# A helical minibinder on a nucleotidyltransferase domain: replacements at one interface

The target is a polymerase beta nucleotidyltransferase domain-containing protein from a Deltaproteobacteria bacterium. Proteins of this family typically transfer nucleotides onto other molecules. The structures and binding effects described here were all calculated, not measured in a laboratory, so whether any of these designs really binds is unknown.

Target sequence: METILRKRRKILYHRHYQEALKRLAKAADFLYRKGAKEVYIFGSITDPDKFTEFSDIDLAISGIDDEKQFIIESELADILKDFEYDLLFLEEKNIRPEIIEKIKKEAILWKRS

The site combines a helix, neighboring strands and nearby loops. The target's helix offers the nonpolar Phe70 and Ile71 alongside the polar or acidic Asp66, Gln69, Glu73, Ser74 and Asp78. The strands contribute Tyr85, Asp86, Leu87, Leu88 and Phe89, with Glu84 just before them. Asp56 lies in a loop, as do Glu92, Asn94, Ile95 and Arg96, and Ile99 sits in a helix beyond. The surface is therefore rich in negative charge but broken by greasy patches.

The binder is a helical minibinder of 65 residues.

Starting design: NEKEKEIIKLFYYKMHIITKNFSKEEAEKLLYFAYKEISKGASEEVRERLYKIYKRFLRRLARRQ

Predicted starting complex, target first:
Amino acid sequence: METILRKRRKILYHRHYQEALKRLAKAADFLYRKGAKEVYIFGSITDPDKFTEFSDIDLAISGIDDEKQFIIESELADILKDFEYDLLFLEEKNIRPEIIEKIKKEAILWKRS
Amino acid sequence: NEKEKEIIKLFYYKMHIITKNFSKEEAEKLLYFAYKEISKGASEEVRERLYKIYKRFLRRLARRQ
């Protein structure tokens, strides 16, 4: 019984992570189509062993003009609807140094397809 | 529905304007006020979406020095 329950949990976490990656691919394609220069992921989404149903998708992007940010973000939310996310615009001023260091350490460039 | 989508879009606009134009402390208060005011007439589903957006912007604000 315990082994069966553990196996089911592993399958559900794998499906959850795979669905997150599918939504992220659509989100990145959308961001690049809207003019993003770079799209990075960081945090737990970079590690399938750390990404859970309680995790956010953490994104950092460059190249989006200030006046476009709110429109792009409203559409992005629809793409990621089932997943909580956080979005950092890399041109943002006064970002705390520990946040910048976390991004430098963890960030993975999502390649344009 | 289209009316709900427009409310969400306008809320994003307001959240962005507040975070861009006010100090961290002032923005925190204004984000909460805007959330409360817009939520007064909203359905439970829309209020939950507004709350998630509000919390996201609070986290974004916390990233500032």
């Amino acid at each position: 019984m315990e082994t069966i329950l553990r196996k089911r949990r592993k399958i559900l976490y794998h499906r959850h992570y795979q669905e997150a990656l599918k939504r992220l691919a659509k989100a990145a394609d959308f961001l690049y189509r809207k003019g993003a220069k770079e799209v990075y992921i960081f945090g737990s989404i970079t590690d399938p062993d750390k990404f859970t149903e309680f995790s956010d998708i953490d994104l950092a992007i460059s190249g989006i003009d200030d006046e476009k940010q709110f429109i792009i973000e409203s559409e992005l939310a629809d793409i990621l609807k089932d997943f909580e996310y956080d979005l950092l615009f890399l041109e943002e001023k006064n970002i705390r140094p520990e946040i910048i260091e976390k991004i430098k350490k963890e960030a993975i460039l999502w390649k344009r397809s | 529905n289209e009316k709900e989508k427009e409310i969400i879009k306008l809320f994003y606009y307001k959240m962005h304007i507040i975070t861009k134009n006010f100090s961290k402390e002032e923005a925190e208060k204004l984000l909460y006020f805007a959330y409360k005011e817009i939520s007064k007439g909203a359905s439970e589903e829309v209020r939950e979406r507004l709350y998630k957006i509000y919390k996201r912007f609070l986290r974004r604000l916390a990233r500032r020095q």

Two of its helices did the work. On helix 1, Lys9, Tyr12, Tyr13, His16 and Lys20 faced the target's helix. On helix 3, a row of basic residues met the target's acids: Arg49 with Asp78, Lys52 and Arg56 with Glu84, Arg59 with Asp56, Arg60 with Glu73, and Arg63 with Asp86. The chain's tail ran beside Asn94 and Arg96. Each step below made one replacement in the running best, which at first was this starting design.

## Step 1: Q65R

Binder residue Gln65 ended the chain, in the loop after helix 3. Its backbone hydrogen-bonded with the backbone of the target's Asn94, and its side chain packed against Arg96 and Pro97. Arginine replaced it.

Predicted binding was about the same, and the starting design remained the running best. Arg65 kept the backbone hydrogen bond and the contact with Arg96 but lost Pro97. Elsewhere, Lys20 lost its salt bridge with Asp66, while Lys9 reached Ile71. The added positive charge probably gained little beside the target's own Arg96.

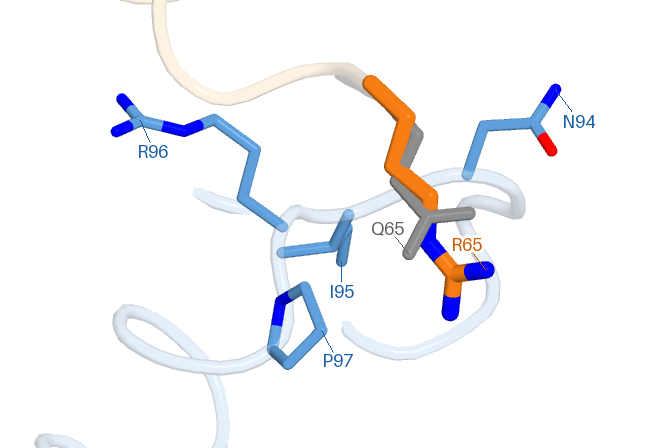
Close-up of Q65R, with the old side chain gray, the new one orange, and the target's Asn94, Ile95, Arg96 and Pro97 blue. Each close-up shows one of several predicted models, with close polar atoms joined by dashes; some don't hold up in repeat predictions, and the text doesn't count them.

## Step 2: F57L

Phe57, on binder helix 3, made only a light contact with the target's Glu73. Leucine replaced its aromatic ring with a smaller, branched nonpolar chain.

This version was predicted to bind more weakly, so the running best did not change. Leu57 had no steady contact with the target. On helix 1, Lys9 lost Phe70 and His16 exchanged Gln69 for Asp66, while Tyr12 gained Phe70. Loss of the larger ring may have mattered, but such a light original contact explains little by itself.

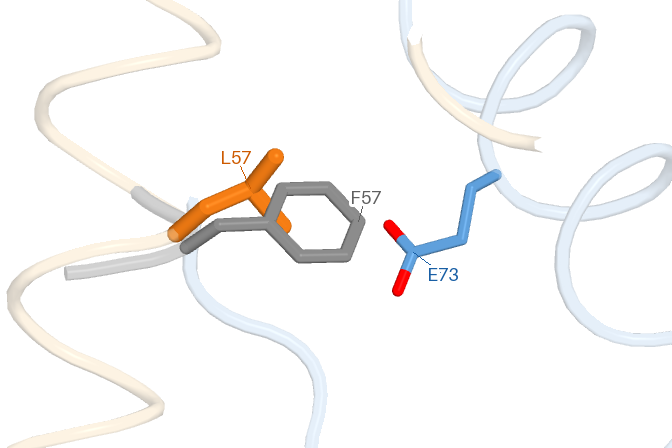
Close-up of F57L beside the target's Glu73.

## Step 3: H16I

His16, on binder helix 1, packed on the target's Gln69, Phe70 and Phe89 and hydrogen-bonded to Glu73. Isoleucine replaced it.

The replacement was expected to reduce affinity and was not carried forward. Ile16 still packed on Gln69 and Phe70, and now on Glu73, but it lost Phe89 and the hydrogen bond. A likely reason is that a purely nonpolar side chain cannot satisfy the acidic Glu73 as histidine can.

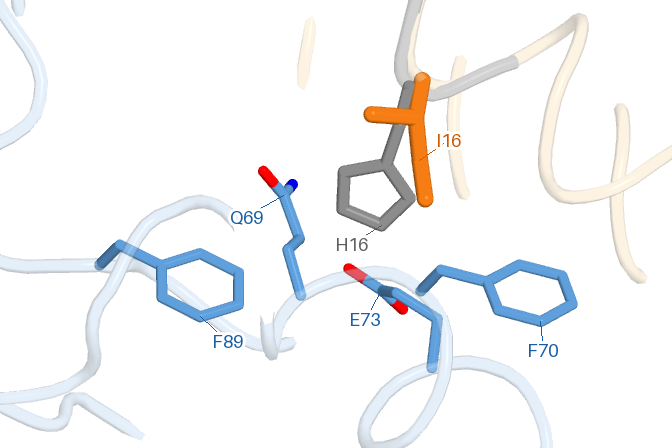
Close-up of H16I among the target's Gln69, Phe70, Glu73 and Phe89.

## Step 4: Q65V

This step returned to Gln65, still present in the running best, with its backbone bond to Asn94 and its packing on Arg96 and Pro97. Valine, shorter and nonpolar, took its place.

Predicted binding was stronger, and Q65V became part of the running best. The backbone hydrogen bond remained, and Val65 packed on Asn94 and Arg96 instead of Arg96 and Pro97. Lys9 also touched Ile71. A compact nonpolar side chain may suit this spot because it needs no polar partner of its own.

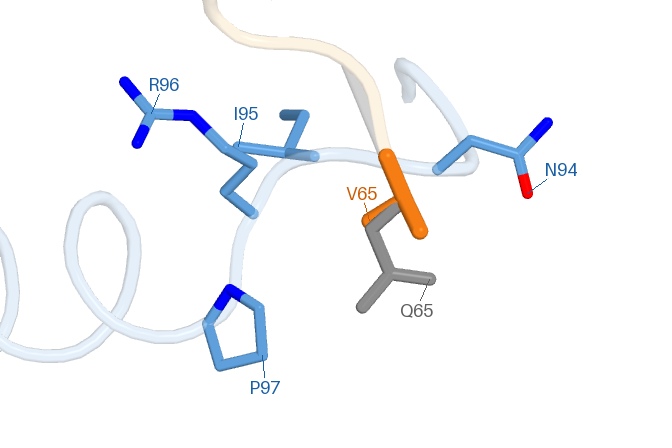
Close-up of Q65V near the target's Asn94, Ile95, Arg96 and Pro97.

## Step 5: K9L

Lys9, on binder helix 1, packed on the target's Phe70 and Ile71. Leucine removed its positive charge while keeping a nonpolar chain.

The change was predicted to weaken binding, and Lys9 was retained. Leu9 packed on the same two residues, so the local contacts do not explain the result. Elsewhere, His16 lost its hydrogen bond to Glu73 and its packing on Phe89, and Lys20 lost its hydrogen bond to Gln69. Losing a positive charge near an acidic surface may have contributed.

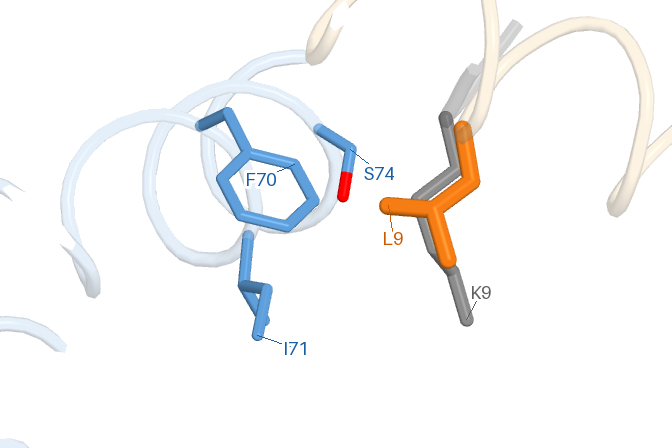
Close-up of K9L against the target's Phe70, Ile71 and Ser74.

## Step 6: Y13F

Tyr13, on binder helix 1, packed on the target's Phe70. Phenylalanine kept the aromatic ring and removed only the hydroxyl group.

The phenylalanine version was predicted to bind more weakly, leaving the running best as it was. Phe13 still packed on Phe70, although Lys9 lost its contact with Ile71. The hydroxyl seems to have been useful, but no hydrogen bond from it to the target was seen, so its role remains unclear.

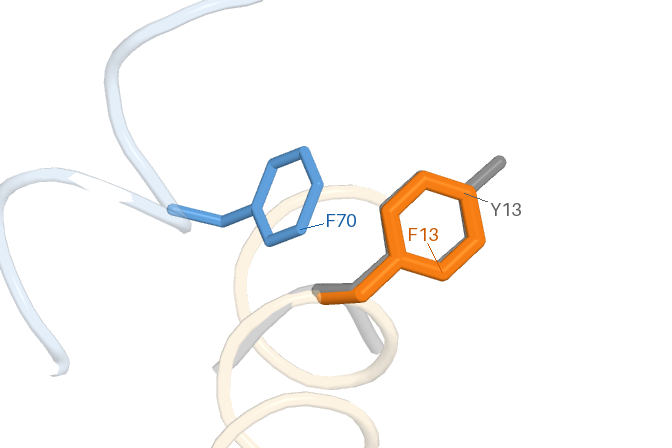
Close-up of Y13F facing the target's Phe70.

## Step 7: Y12I

Tyr12, on binder helix 1, packed on the target's Phe70, Glu73 and Ser74. Isoleucine offered a nonpolar side chain without a ring or hydroxyl.

No real change in affinity was predicted, and the running best kept its tyrosine. Ile12 packed on the same three residues, which fits the even result. Around it, His16 lost its contacts with Glu73 and Phe89, while binder residues Lys52 and Arg59 gained contacts with Glu84 and Arg56 gained packing on Asp86.

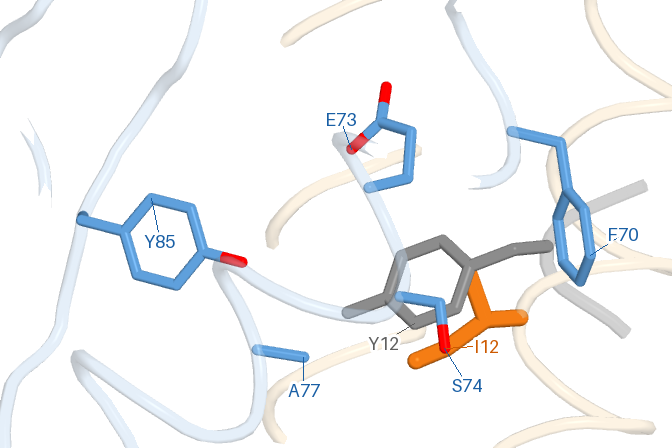
Close-up of Y12I with the target's Phe70, Glu73, Ser74, Ala77 and Tyr85.

## Step 8: Y13W

Tyr13 was replaced again, this time by tryptophan, whose ring system is larger. The tyrosine's partner was still the target's Phe70.

Tryptophan was expected to reduce affinity, so Tyr13 stayed. Trp13 packed on Phe70 just as tyrosine had, and no other contact changed. The contacts do not account for the loss; the extra bulk may simply have fitted less well.

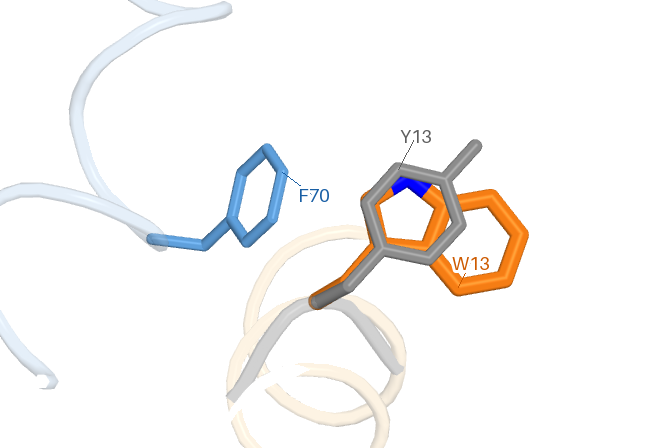
Close-up of Y13W facing the target's Phe70.

## Step 9: V65K

Val65, carried in the running best since Step 4, packed on the target's Asn94 and Arg96 and shared a backbone hydrogen bond with Asn94. Lysine brought a longer, positively charged side chain.

Predicted binding was weaker, and valine held its place. Lys65 kept the backbone bond and the contact with Arg96 but no longer packed on Asn94, which the binder's Arg64 now touched. Placing a positive charge beside the target's Arg96 was probably unfavorable.

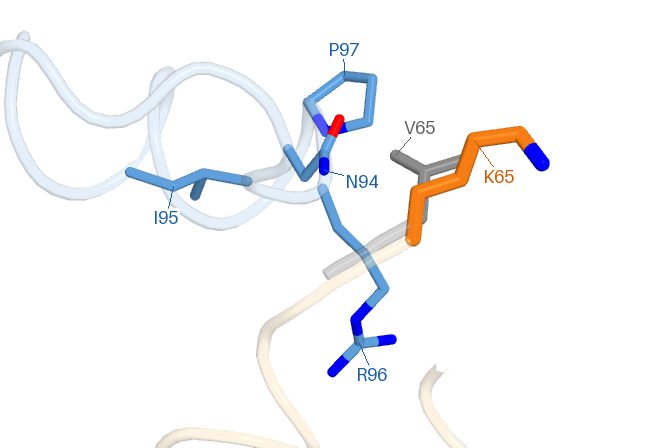
Close-up of V65K near the target's Asn94, Ile95, Arg96 and Pro97.

## Step 10: Y12R

Tyr12, with its packing on the target's Phe70, Glu73 and Ser74, was next replaced by arginine, which is long and positively charged.

This design was predicted to bind far more weakly, and the running best was unchanged. Arg12 formed a salt bridge with Glu84 and packed on Tyr85, leaving all three former partners. Lys9 gained a salt bridge with Asp78 but lost Ile71, and His16 lost Glu73 and Phe89. The new charge pairs apparently did not repay the lost packing, which isoleucine had preserved.

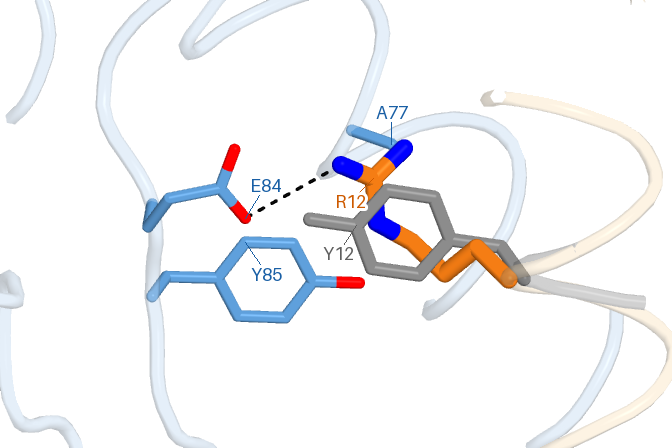
Close-up of Y12R with the target's Ala77, Glu84 and Tyr85, the old binder laid onto the new pose.

## Step 11: F57Y

Phe57, which packed on the target's Glu73 in the running best, was replaced by tyrosine. The ring stayed and a hydroxyl was added.

The replacement was predicted to weaken binding and was set aside. Tyr57 made only glancing contact with Phe70 and Glu73. His16 lost its hydrogen bond to Glu73 and its packing on Phe89, and Lys20 lost its hydrogen bond to Gln69. The added polar group may have been poorly accommodated, though the contacts do not show how.

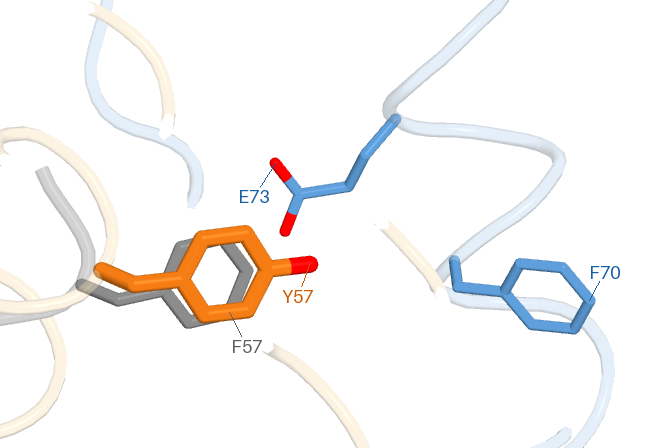
Close-up of F57Y beside the target's Phe70 and Glu73.

## Step 12: R59K

Arg59, on binder helix 3, formed a salt bridge with the target's Asp56. Lysine preserved the positive charge on a slimmer side chain.

The lysine version was predicted to bind more tightly and became the running best. Lys59 kept the salt bridge with Asp56, and nearby Arg63 gained one with Glu92. The smaller charged group may have left more room for its neighbors, but that is only an inference.

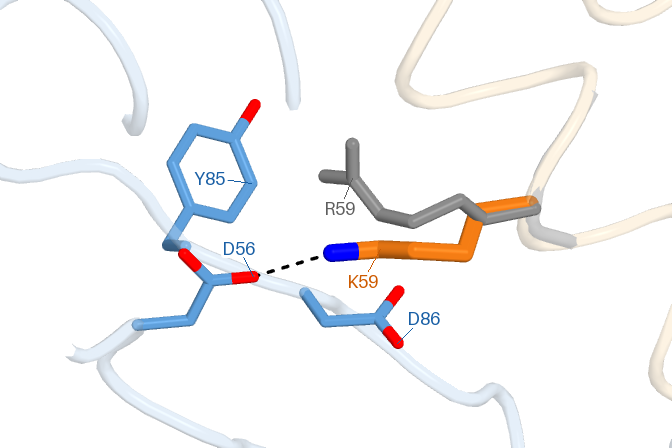
Close-up of R59K near the target's Asp56, Tyr85 and Asp86.

## Step 13: R63L

Arg63, near the end of binder helix 3, had salt bridges with the target's Asp86 and Glu92 and a side-chain hydrogen bond to the backbone of Leu87. It also packed on Leu88 and Ile99, and its backbone bonded with that of Arg96. Leucine replaced it.

This replacement was expected to enhance affinity, and it joined the running best. Leu63 gave up the polar contacts but kept the packing on Leu88 and Ile99 and the backbone bond. Lys59 now formed a salt bridge with Asp86. A nonpolar side chain plausibly suits these two nonpolar neighbors better, with lysine covering part of the lost charge pairing.

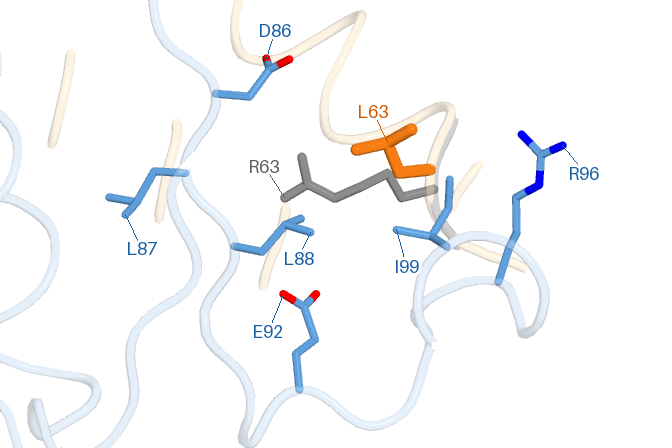
Close-up of R63L among the target's Asp86, Leu87, Leu88, Glu92, Arg96 and Ile99.

## Step 14: R60L

Arg60, on binder helix 3, formed a salt bridge with the target's Glu73, while its side chain hydrogen-bonded to the backbone of Leu87 and packed on that residue. Leucine replaced it.

Predicted binding was far weaker, and Arg60 was kept. Leu60 only grazed Glu73 and Leu87. Lys9 lost Ile71, and His16 lost both Glu73 and Phe89. The likeliest cause is that leucine left the acidic Glu73 without its charged partner.

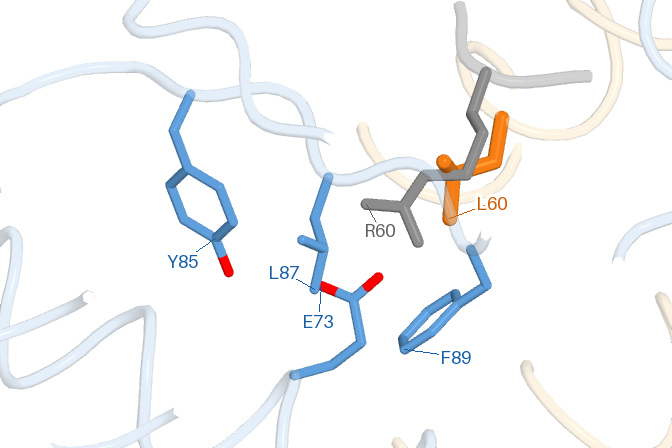
Close-up of R60L with the target's Glu73, Tyr85, Leu87 and Phe89.

## Step 15: R56M

Arg56, on binder helix 3, formed a salt bridge with the target's Glu84 and both hydrogen-bonded to and packed on Tyr85. Methionine kept a long side chain but removed its charge.

The methionine design was predicted to bind more weakly than the running best, which stood. Met56 packed on Tyr85 and Asp86 but could not pair with Glu84. Tyr12 gained a hydrogen bond to Tyr85 and Arg60 a salt bridge with Asp86, yet these apparently did not make up for the lost charge.

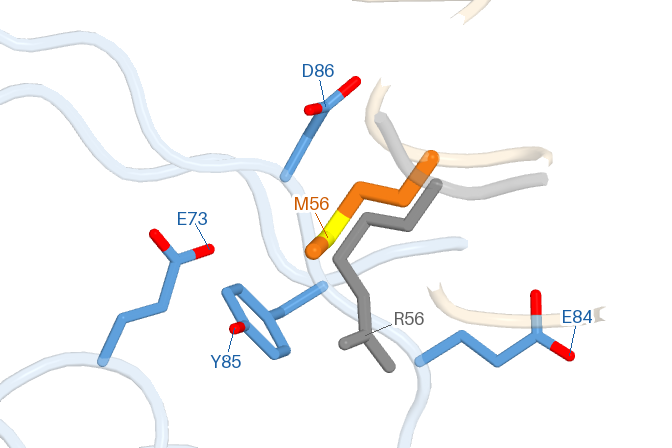
Close-up of R56M near the target's Glu73, Glu84, Tyr85 and Asp86.

## Step 16: R64A

Arg64, in the loop after binder helix 3, formed a salt bridge with the target's Glu92 and packed on Asn94. Alanine cut the side chain back to a single methyl group.

A large loss of affinity was predicted, and Arg64 remained. Ala64 made only slight contact with Asn94 and Arg96, and no contacts changed elsewhere. Loss of the charge pairing with Glu92, together with the packing on Asn94, probably explains the drop.

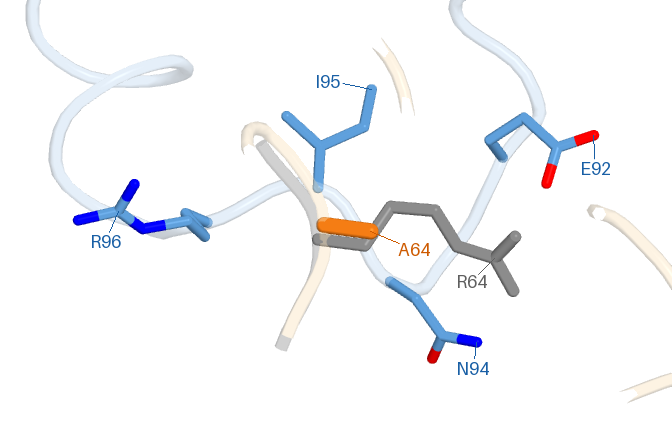
Close-up of R64A with the target's Glu92, Asn94, Ile95 and Arg96.

## The final design

The best design overall was the one reached at Step 13. It carried Q65V, R59K and R63L, and was predicted to bind far more tightly than the starting design.

Final design: NEKEKEIIKLFYYKMHIITKNFSKEEAEKLLYFAYKEISKGASEEVRERLYKIYKRFLKRLALRV

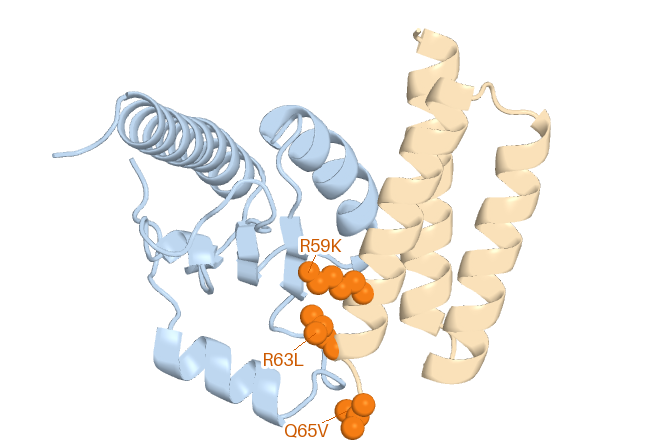
The whole final complex, with the target pale blue, the binder pale orange, and the side chains that differ from the starting design shown as orange spheres.

## What this target wants from a binder

The predictions favor positive charge placed exactly where the target is acidic. Arginine at binder positions 56, 60 and 64 answered Glu84, Glu73 and Glu92, and each uncharged replacement tried there was predicted to cost affinity, heavily at 60 and 64. At position 59, lysine was favored over arginine, serving Asp56 and later Asp86.

They favor nonpolar side chains where the surface turns greasy or offers no acid. Leucine at 63 suited Leu88 and Ile99, although it was tested only with Lys59 already present. At 65, valine was favored over glutamine and lysine, while arginine merely matched glutamine, so added charge beside the target's Arg96 is best avoided.

On helix 1, position 12 needs packing against Phe70, Glu73 and Ser74: tyrosine and isoleucine served about equally, and arginine did badly despite its new salt bridge. Position 16 favors histidine, which can both pack and hydrogen-bond to Glu73. Lysine at 9, tyrosine at 13 and phenylalanine at 57 outperformed every alternative tried, for reasons the contacts only partly reveal, so they are best left alone.

The broader lesson is that charge helps where it has an acidic partner and does not displace good packing. A replacement that keeps the same neighbors can still be predicted to bind more weakly, so a contact list is a guide, not a verdict.